Designing a minibinder for an integron gene cassette protein

The target was an integron gene cassette protein from Actinomycetes.

Target sequence: MTHEVLRGVAWPYPDGQFPQHLGIVVHRTVLEGEEPARLVTHWDDGDWTMADGVNDPNGNAALVCVEHMVAMDDTLAPLATMPPGTQAWRWKSSDPWTIEPHEIEAQA

Starting binder sequence: MKKIVVDSSFPFGEVFYLELRKRLEELNLPNNTEIEIDFEGLFPGLKKLTIYSYEDENGEEAFKFYLEGTKKDPDEAEEILDYIVKKVKEALQ

Co-folded model of the target and the binder:
Amino acid sequence: MTHEVLRGVAWPYPDGQFPQHLGIVVHRTVLEGEEPARLVTHWDDGDWTMADGVNDPNGNAALVCVEHMVAMDDTLAPLATMPPGTQAWRWKSSDPWTIEPHEIEAQA
Amino acid sequence: MKKIVVDSSFPFGEVFYLELRKRLEELNLPNNTEIEIDFEGLFPGLKKLTIYSYEDENGEEAFKFYLEGTKKDPDEAEEILDYIVKKVKEALQ
Repeated sequence: MTHEVLRGVAWPYPDGQFPQHLGIVVHRTVLEGEEPARLVTHWDDGDWTMADGVNDPNGNAALVCVEHMVAMDDTLAPLATMPPGTQAWRWKSSDPWTIEPHEIEAQA
Repeated sequence: MKKIVVDSSFPFGEVFYLELRKRLEELNLPNNTEIEIDFEGLFPGLKKLTIYSYEDENGEEAFKFYLEGTKKDPDEAEEILDYIVKKVKEALQ
């Protein structure tokens, strides 16, 4: 990334749109176009993550501007109205998003 | 919609379990139901999936998934989901 990204922008966003230069964390497979975004999380702390939802990402992720990802996949744009503490998921990139509270638990 | 608890011997993407839940919700599993699915060598690296359908101590309905096996190729994920749903339907008959 060659420009500054914004962090800590208060939700809800004006006009239901992602702010210009909003910084989001994107896993490598999605950022590199190997897989579509299938899991988008708007965390309680205001951060966003995007993952392919089916591969182990191996911890590789990058901070990028949200407009970069929307340019790659315009189905991401409507998610700007998704409140913190929720996630959007889909099985196929052609499926509509399912939005629900973030609640998958790991058990030891 | 039931919450999900995942107890797996290898990582498998979160969306796999979310989609599995969606498909299982359509089948209306009774509470206190345990279904074991043996993959019978059909999917290299997968051995068994155990599905518990239950109500937790707070009265919340849940699925618990225990997937036994090694890391899986995501290209097979649709076939694996189809097989799981087929076996659950058979178990409920």

All structures and binding outcomes here were computed predictions, not measurements.

1. The first design made the swaps V15->P and E19->Q in the binder's first helix, and was predicted to bind far worse than the start. V15 had nestled among target R38, L39, W89 and W91 and made a backbone hydrogen bond with target G53, while E19 lay against target W91. The variant could not be placed reliably. Proline lacks a backbone NH and may have disrupted the G53 bond, though either swap could have been responsible.

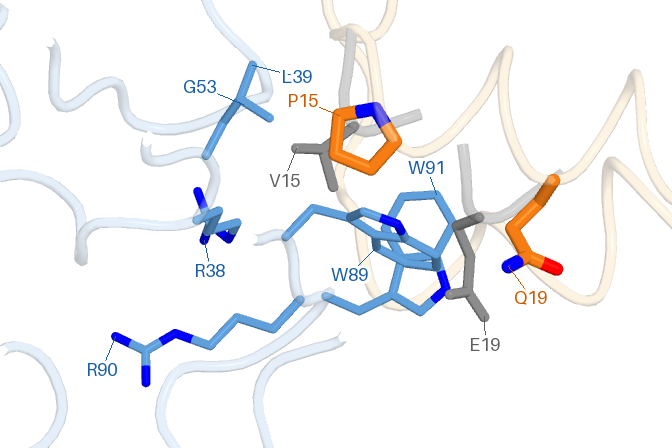
V15->P and E19->Q near target G53, W89 and W91, with old side chains gray, new ones orange and target residues blue. Here and below, any dashes link polar atoms that lie close in one sampled model; the discussion ignores those that don't recur across predictions.

2. K3->I and D7->A in the binder's first strand came with E19->R and the loop swap K71->R. Predicted binding was far worse, with no convincing complex. Of the replaced residues, only E19 had made substantial contact, with target W91, making that swap the likeliest suspect.

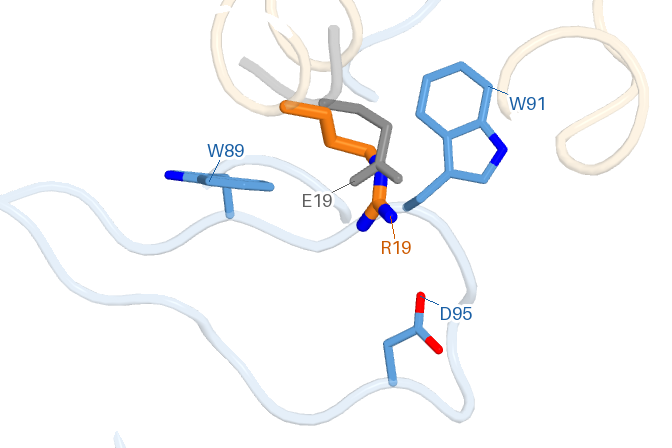
E19->R beside target W89, W91 and D95.

3. With K22->F in the first helix and E78->M in the second, the binder was predicted to bind worse. F22 lay against target W89 as the lysine had, and M78 traded a hydrogen bond to target W91 for packing. Together, these larger hydrophobic groups apparently offered the tryptophans no advantage.

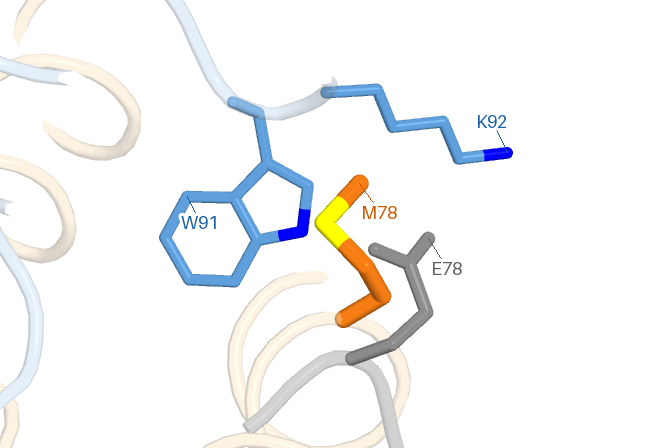
E78->M beside target W91 and K92.

4. An isoleucine in each binder helix, E19->I and E78->I, gave worse predicted binding. Both packed against target W91, and I19 also reached target W89. However, binder L81 lost W91 and binder V6 lost its backbone bond to target Q107, suggesting that the branched side chains altered how the binder sat.

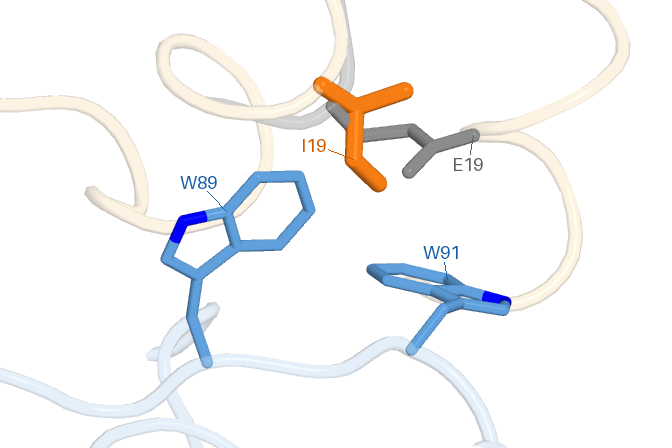
E19->I beside target W89 and W91.

5. The design carrying V15->T and R21->K, both in the first helix, was predicted to bind worse. T15 added a hydrogen bond to the backbone of target G53 but let go of target W91, which binder F16 now contacted. K21 only grazed target E100, where arginine had formed a salt bridge. The new bond apparently did not repay these losses.

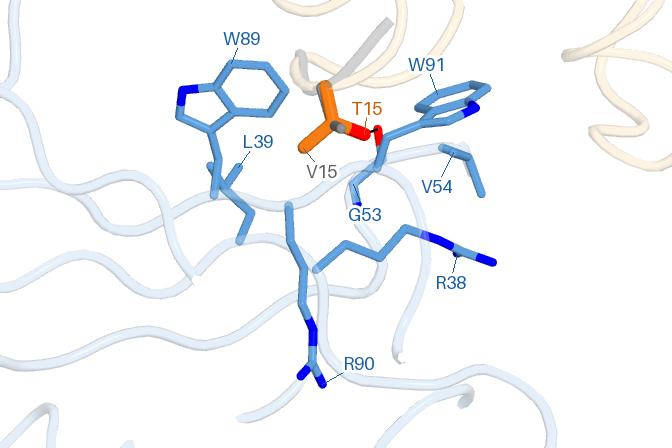
V15->T among target R38, L39, G53, W89 and W91.

6. G13->K, in the loop before the binder's first helix, was paired with E19->N. The prediction was for far worse binding, and no dependable pose emerged. G13 had brushed target G53 and V54, leaving the lysine's effect unclear; the shorter N19 may have struggled to reach target W91.

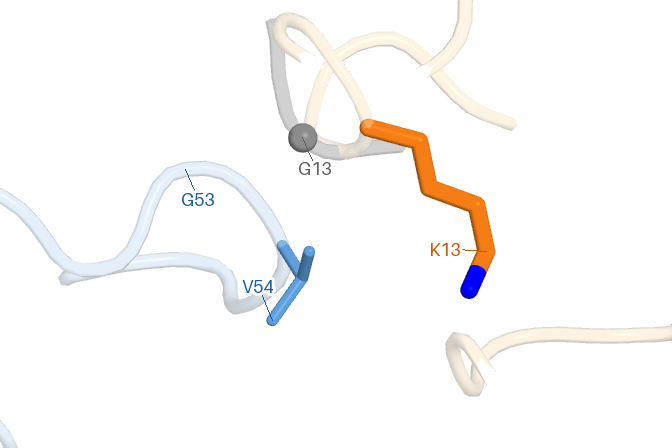
G13->K beside target G53 and V54.

7. Next came V6->D in the binder's first strand and E19->P, a design predicted to bind far worse. V6 had formed backbone hydrogen bonds with target E105 and Q107, but the variant had no trustworthy placement. Aspartate is a poor strand former and proline disrupts helices, so either could have distorted the binding surface.

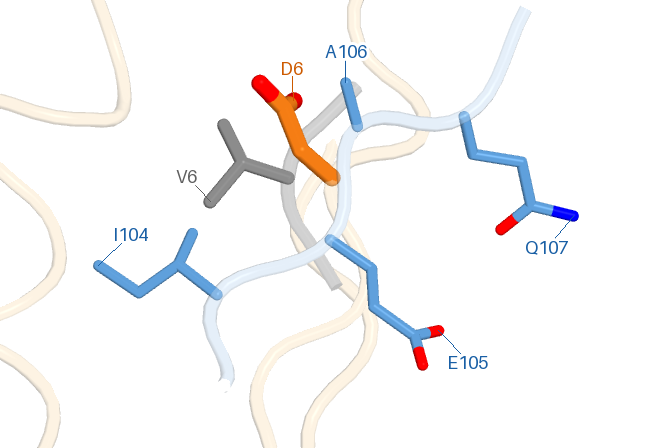
V6->D near target I104 through Q107, with the variant laid onto the earlier design's pose.

8. I4->V in the binder's first strand and E14->K in its first helix gave better predicted binding. V4 settled against target I104, which isoleucine had only skimmed. K14 kept the packing on target L39 and I104 and the backbone bond to target G53, and added hydrogen bonds to target Q87 and H102. Either gain might have mattered, and both swaps entered the running best.

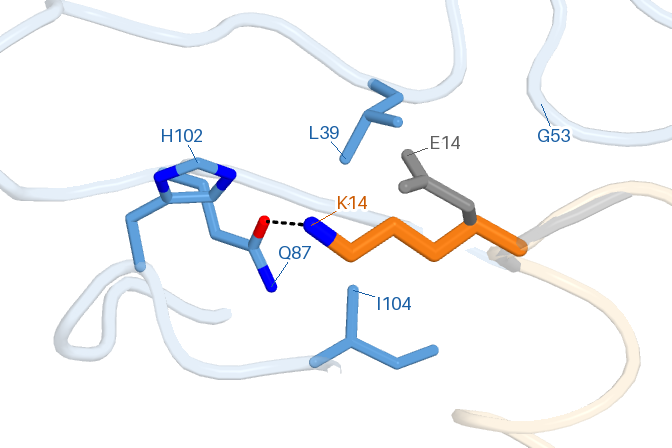
E14->K among target L39, G53, Q87, H102 and I104.

9. Adding V5->K in the binder's first strand and E40->D in a loop left predicted binding about the same. K5 turned a glancing contact with target E105 into a salt bridge, while position 40 stayed out of the interface. The bridge may have gained little over interactions with water. Neither swap was kept.

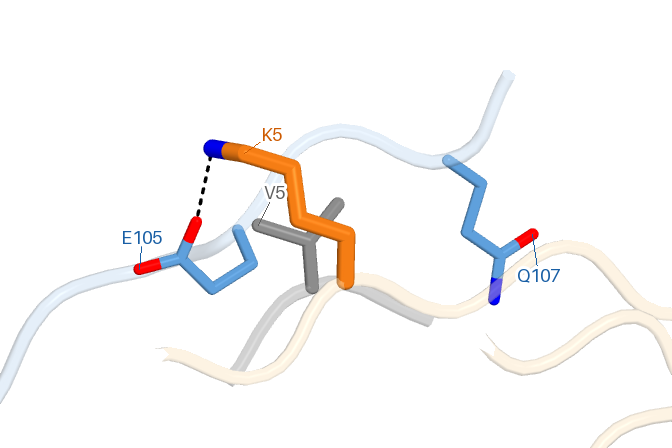
V5->K beside target E105 and Q107.

10. With V15->N and F16->W, neighbors in the first helix, the binder was predicted to bind far worse than the running best. N15 hydrogen-bonded to the backbones of target R38 and R90 but gave up most of valine's packing, although W16 leaned on target W91. Binder G13 and K14 also lost their backbone bonds to target V54 and G53, respectively. As with threonine, polar bonds seemed a poor substitute for valine's nonpolar fit.

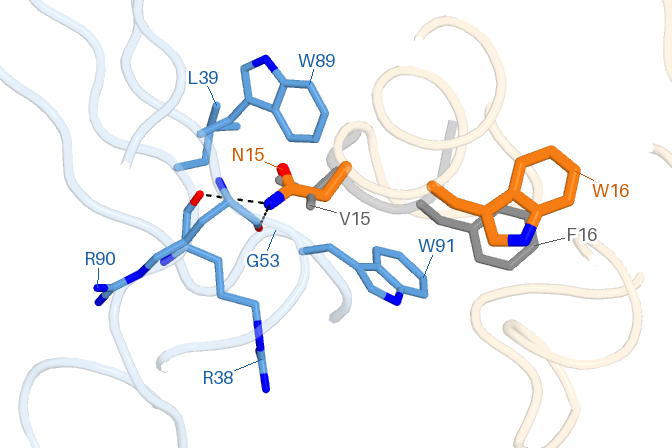
V15->N and F16->W near target R38, G53, R90 and W91.

11. E19->H, together with L81->F in the binder's second helix, made predicted binding worse. Position 19 shifted from target W91 to W89, while F81 stayed on W91 and binder P74 gained contact with it. Hydrogen bonds from binder G13, K14 and E78 to target V54, Q87 and W91, respectively, disappeared. Rearranging the tryptophan's surroundings seemed to carry a cost elsewhere.

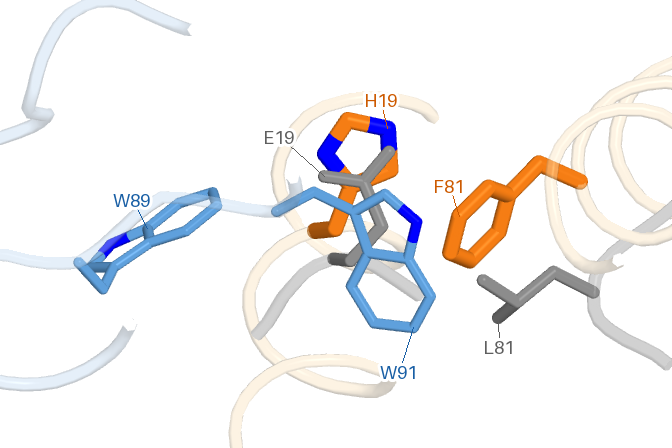
E19->H and L81->F beside target W89 and W91.

12. Valines in the binder's first helix, E19->V and R23->V, led to far worse predicted binding. V19 touched both target W89 and W91, V23 lost arginine's faint contact with W91, and binder E78 no longer hydrogen-bonded to that ring. These modest changes did not explain so large a drop.

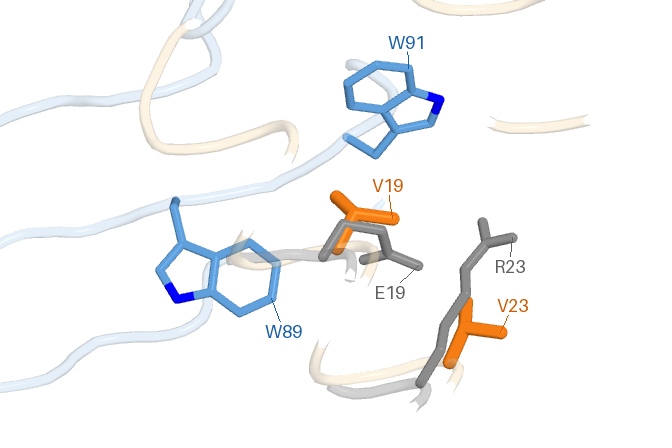
E19->V and R23->V near target W89 and W91.

13. This design combined the binder loop swaps G13->I and K71->Y with the reversion K14->E and, in the second strand, D38->P. It was predicted to bind better. I13 exchanged glycine's backbone bond for packing on target V54 and N55, and Y71, at a previously idle position, lay against V54 and hydrogen-bonded to its backbone. Binder F12 gained contact with target D56 and P57, as did binder L18 with target I104. E14 gave up the bonds to target Q87 and H102, and P38 made no lasting contact. Fuller coverage of the target's V54 to P57 loop probably outweighed the lost bonds, though no swap was isolated. All four passed into the running best.

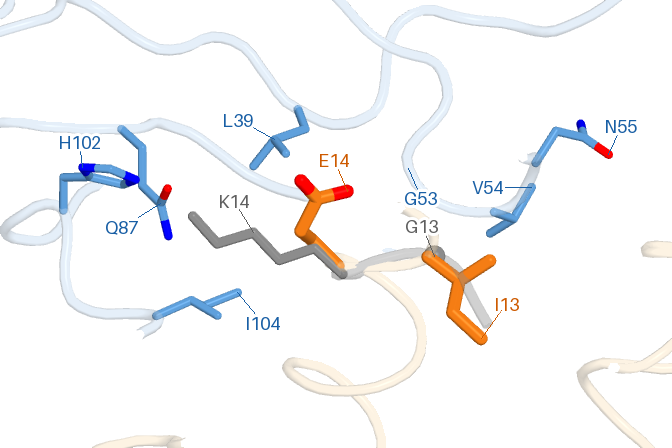
K14->E and G13->I near target L39, V54, N55, Q87, H102 and I104.

14. Far from the loops in sequence, V6->N in the binder's first strand was combined with E19->K, and predicted binding became far worse. N6 lost the backbone pairing with target E105 and Q107. K19 lay across target W89 and W91, while binder E78 lost its bond to W91. Like aspartate, asparagine favors strands less than valine does, which may have loosened the pairing.

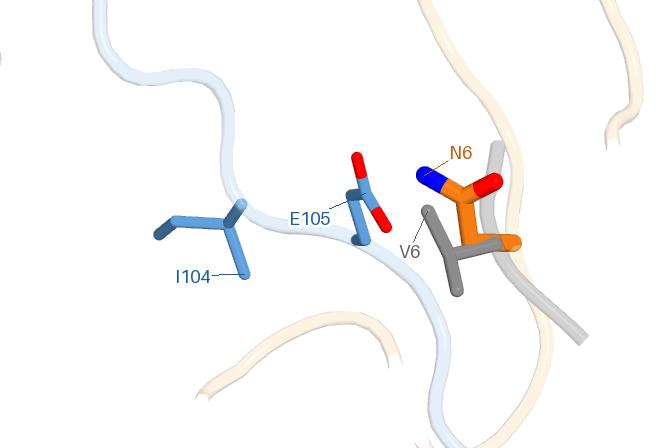
V6->N beside target I104 and E105.

15. I13->V and V15->Q, around the start of the binder's first helix, yielded a design predicted to bind far worse, with no credible docking position. Trimming I13 may have weakened its hold on target V54 and N55. More plausibly, the longer, polar glutamine did not fit valine's place beside target L39 and the tryptophans.

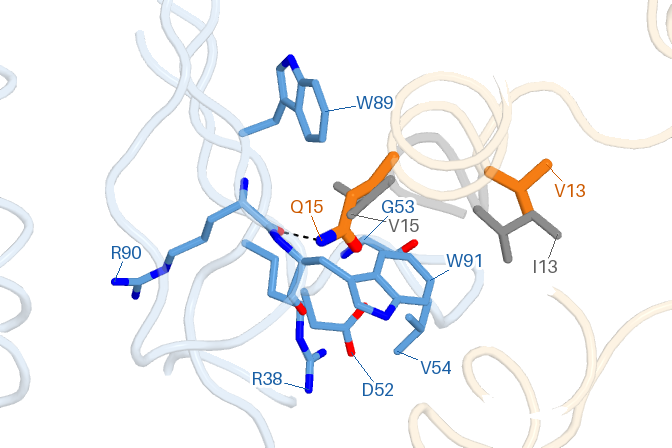
V15->Q and I13->V near target R38, G53, V54, W89 and W91.

16. The binder next took V4->I and V15->K with the loop swaps F10->L and Y71->W. It was predicted to bind far worse, and it sat differently on the target. K15 still touched the tryptophans but reached target Q87 and E100, abandoning target G53. I4 lost the backbone bond to target E105, L10 left target D56, and W71 left target V54. Accommodating a charge at position 15 may have driven the move.

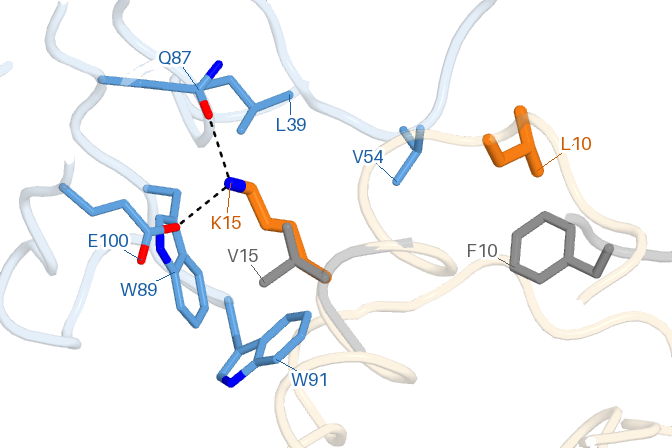
V15->K and F10->L near target V54, Q87, W89, W91 and E100, with the old binder laid onto the new pose.

17. T70->K in a binder loop and E78->A in the second helix produced better predicted binding, and both were kept. K70 came into marginal contact with target D56. A78 gave up the hydrogen bond to target W91, binder A77 also drew away from that ring, and binder V15 gained target V54. The contacts offered no clear explanation. Lysine may have supplied some attraction to D56, or alanine may have left room that methionine and isoleucine had not.

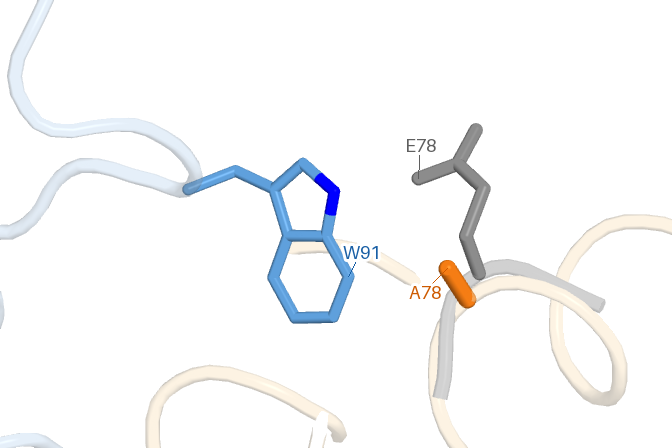
E78->A beside target W91.

Design 17 was the best overall and was predicted to bind far better than the start, with a confidently modelled interface. It carried I4->V, G13->I, D38->P, T70->K, K71->Y and E78->A.

Final binder sequence: MKKVVVDSSFPFIEVFYLELRKRLEELNLPNNTEIEIPFEGLFPGLKKLTIYSYEDENGEEAFKFYLEGKYKDPDEAAEILDYIVKKVKEALQ

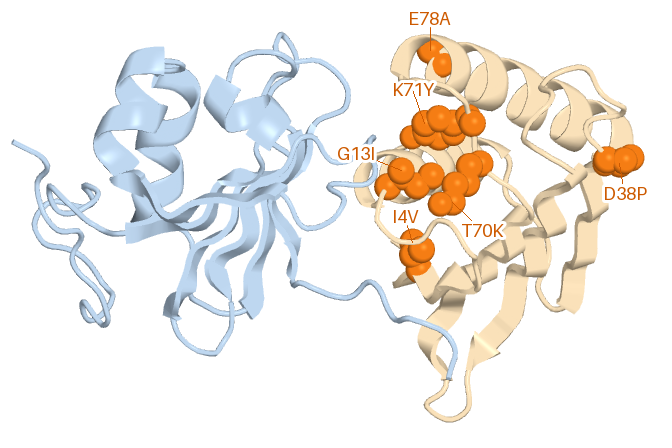
The final complex, with the target pale blue, the binder pale orange and side chains that differ from the start as orange spheres.

The predictions favored a binder helix anchored by a small, nonpolar V15 among target R38, L39, W89 and W91, with binder positions 14 and 15 backbone-bonded to target G53. Around this anchor, binder L18 and K22 covered target W89, binder E19 and L81 covered target W91, and binder R21 formed a salt bridge with target E100. Every design replacing E19 fared worse, although it was never swapped alone.

On the flanks, the predictions favored strand-forming valines at binder positions 4 and 6, pairing with the target backbone at E105 and Q107, and hydrophobic or aromatic binder residues (F12, I13, Y71 and P74) along the target's V54 to P57 loop. Alanine sufficed at binder position 78. With the caveat that swaps always came in groups, the predictions argued against proline, polar or charged residues at binder position 15, aspartate or asparagine at position 6, and extra hydrophobic bulk around the target's tryptophans.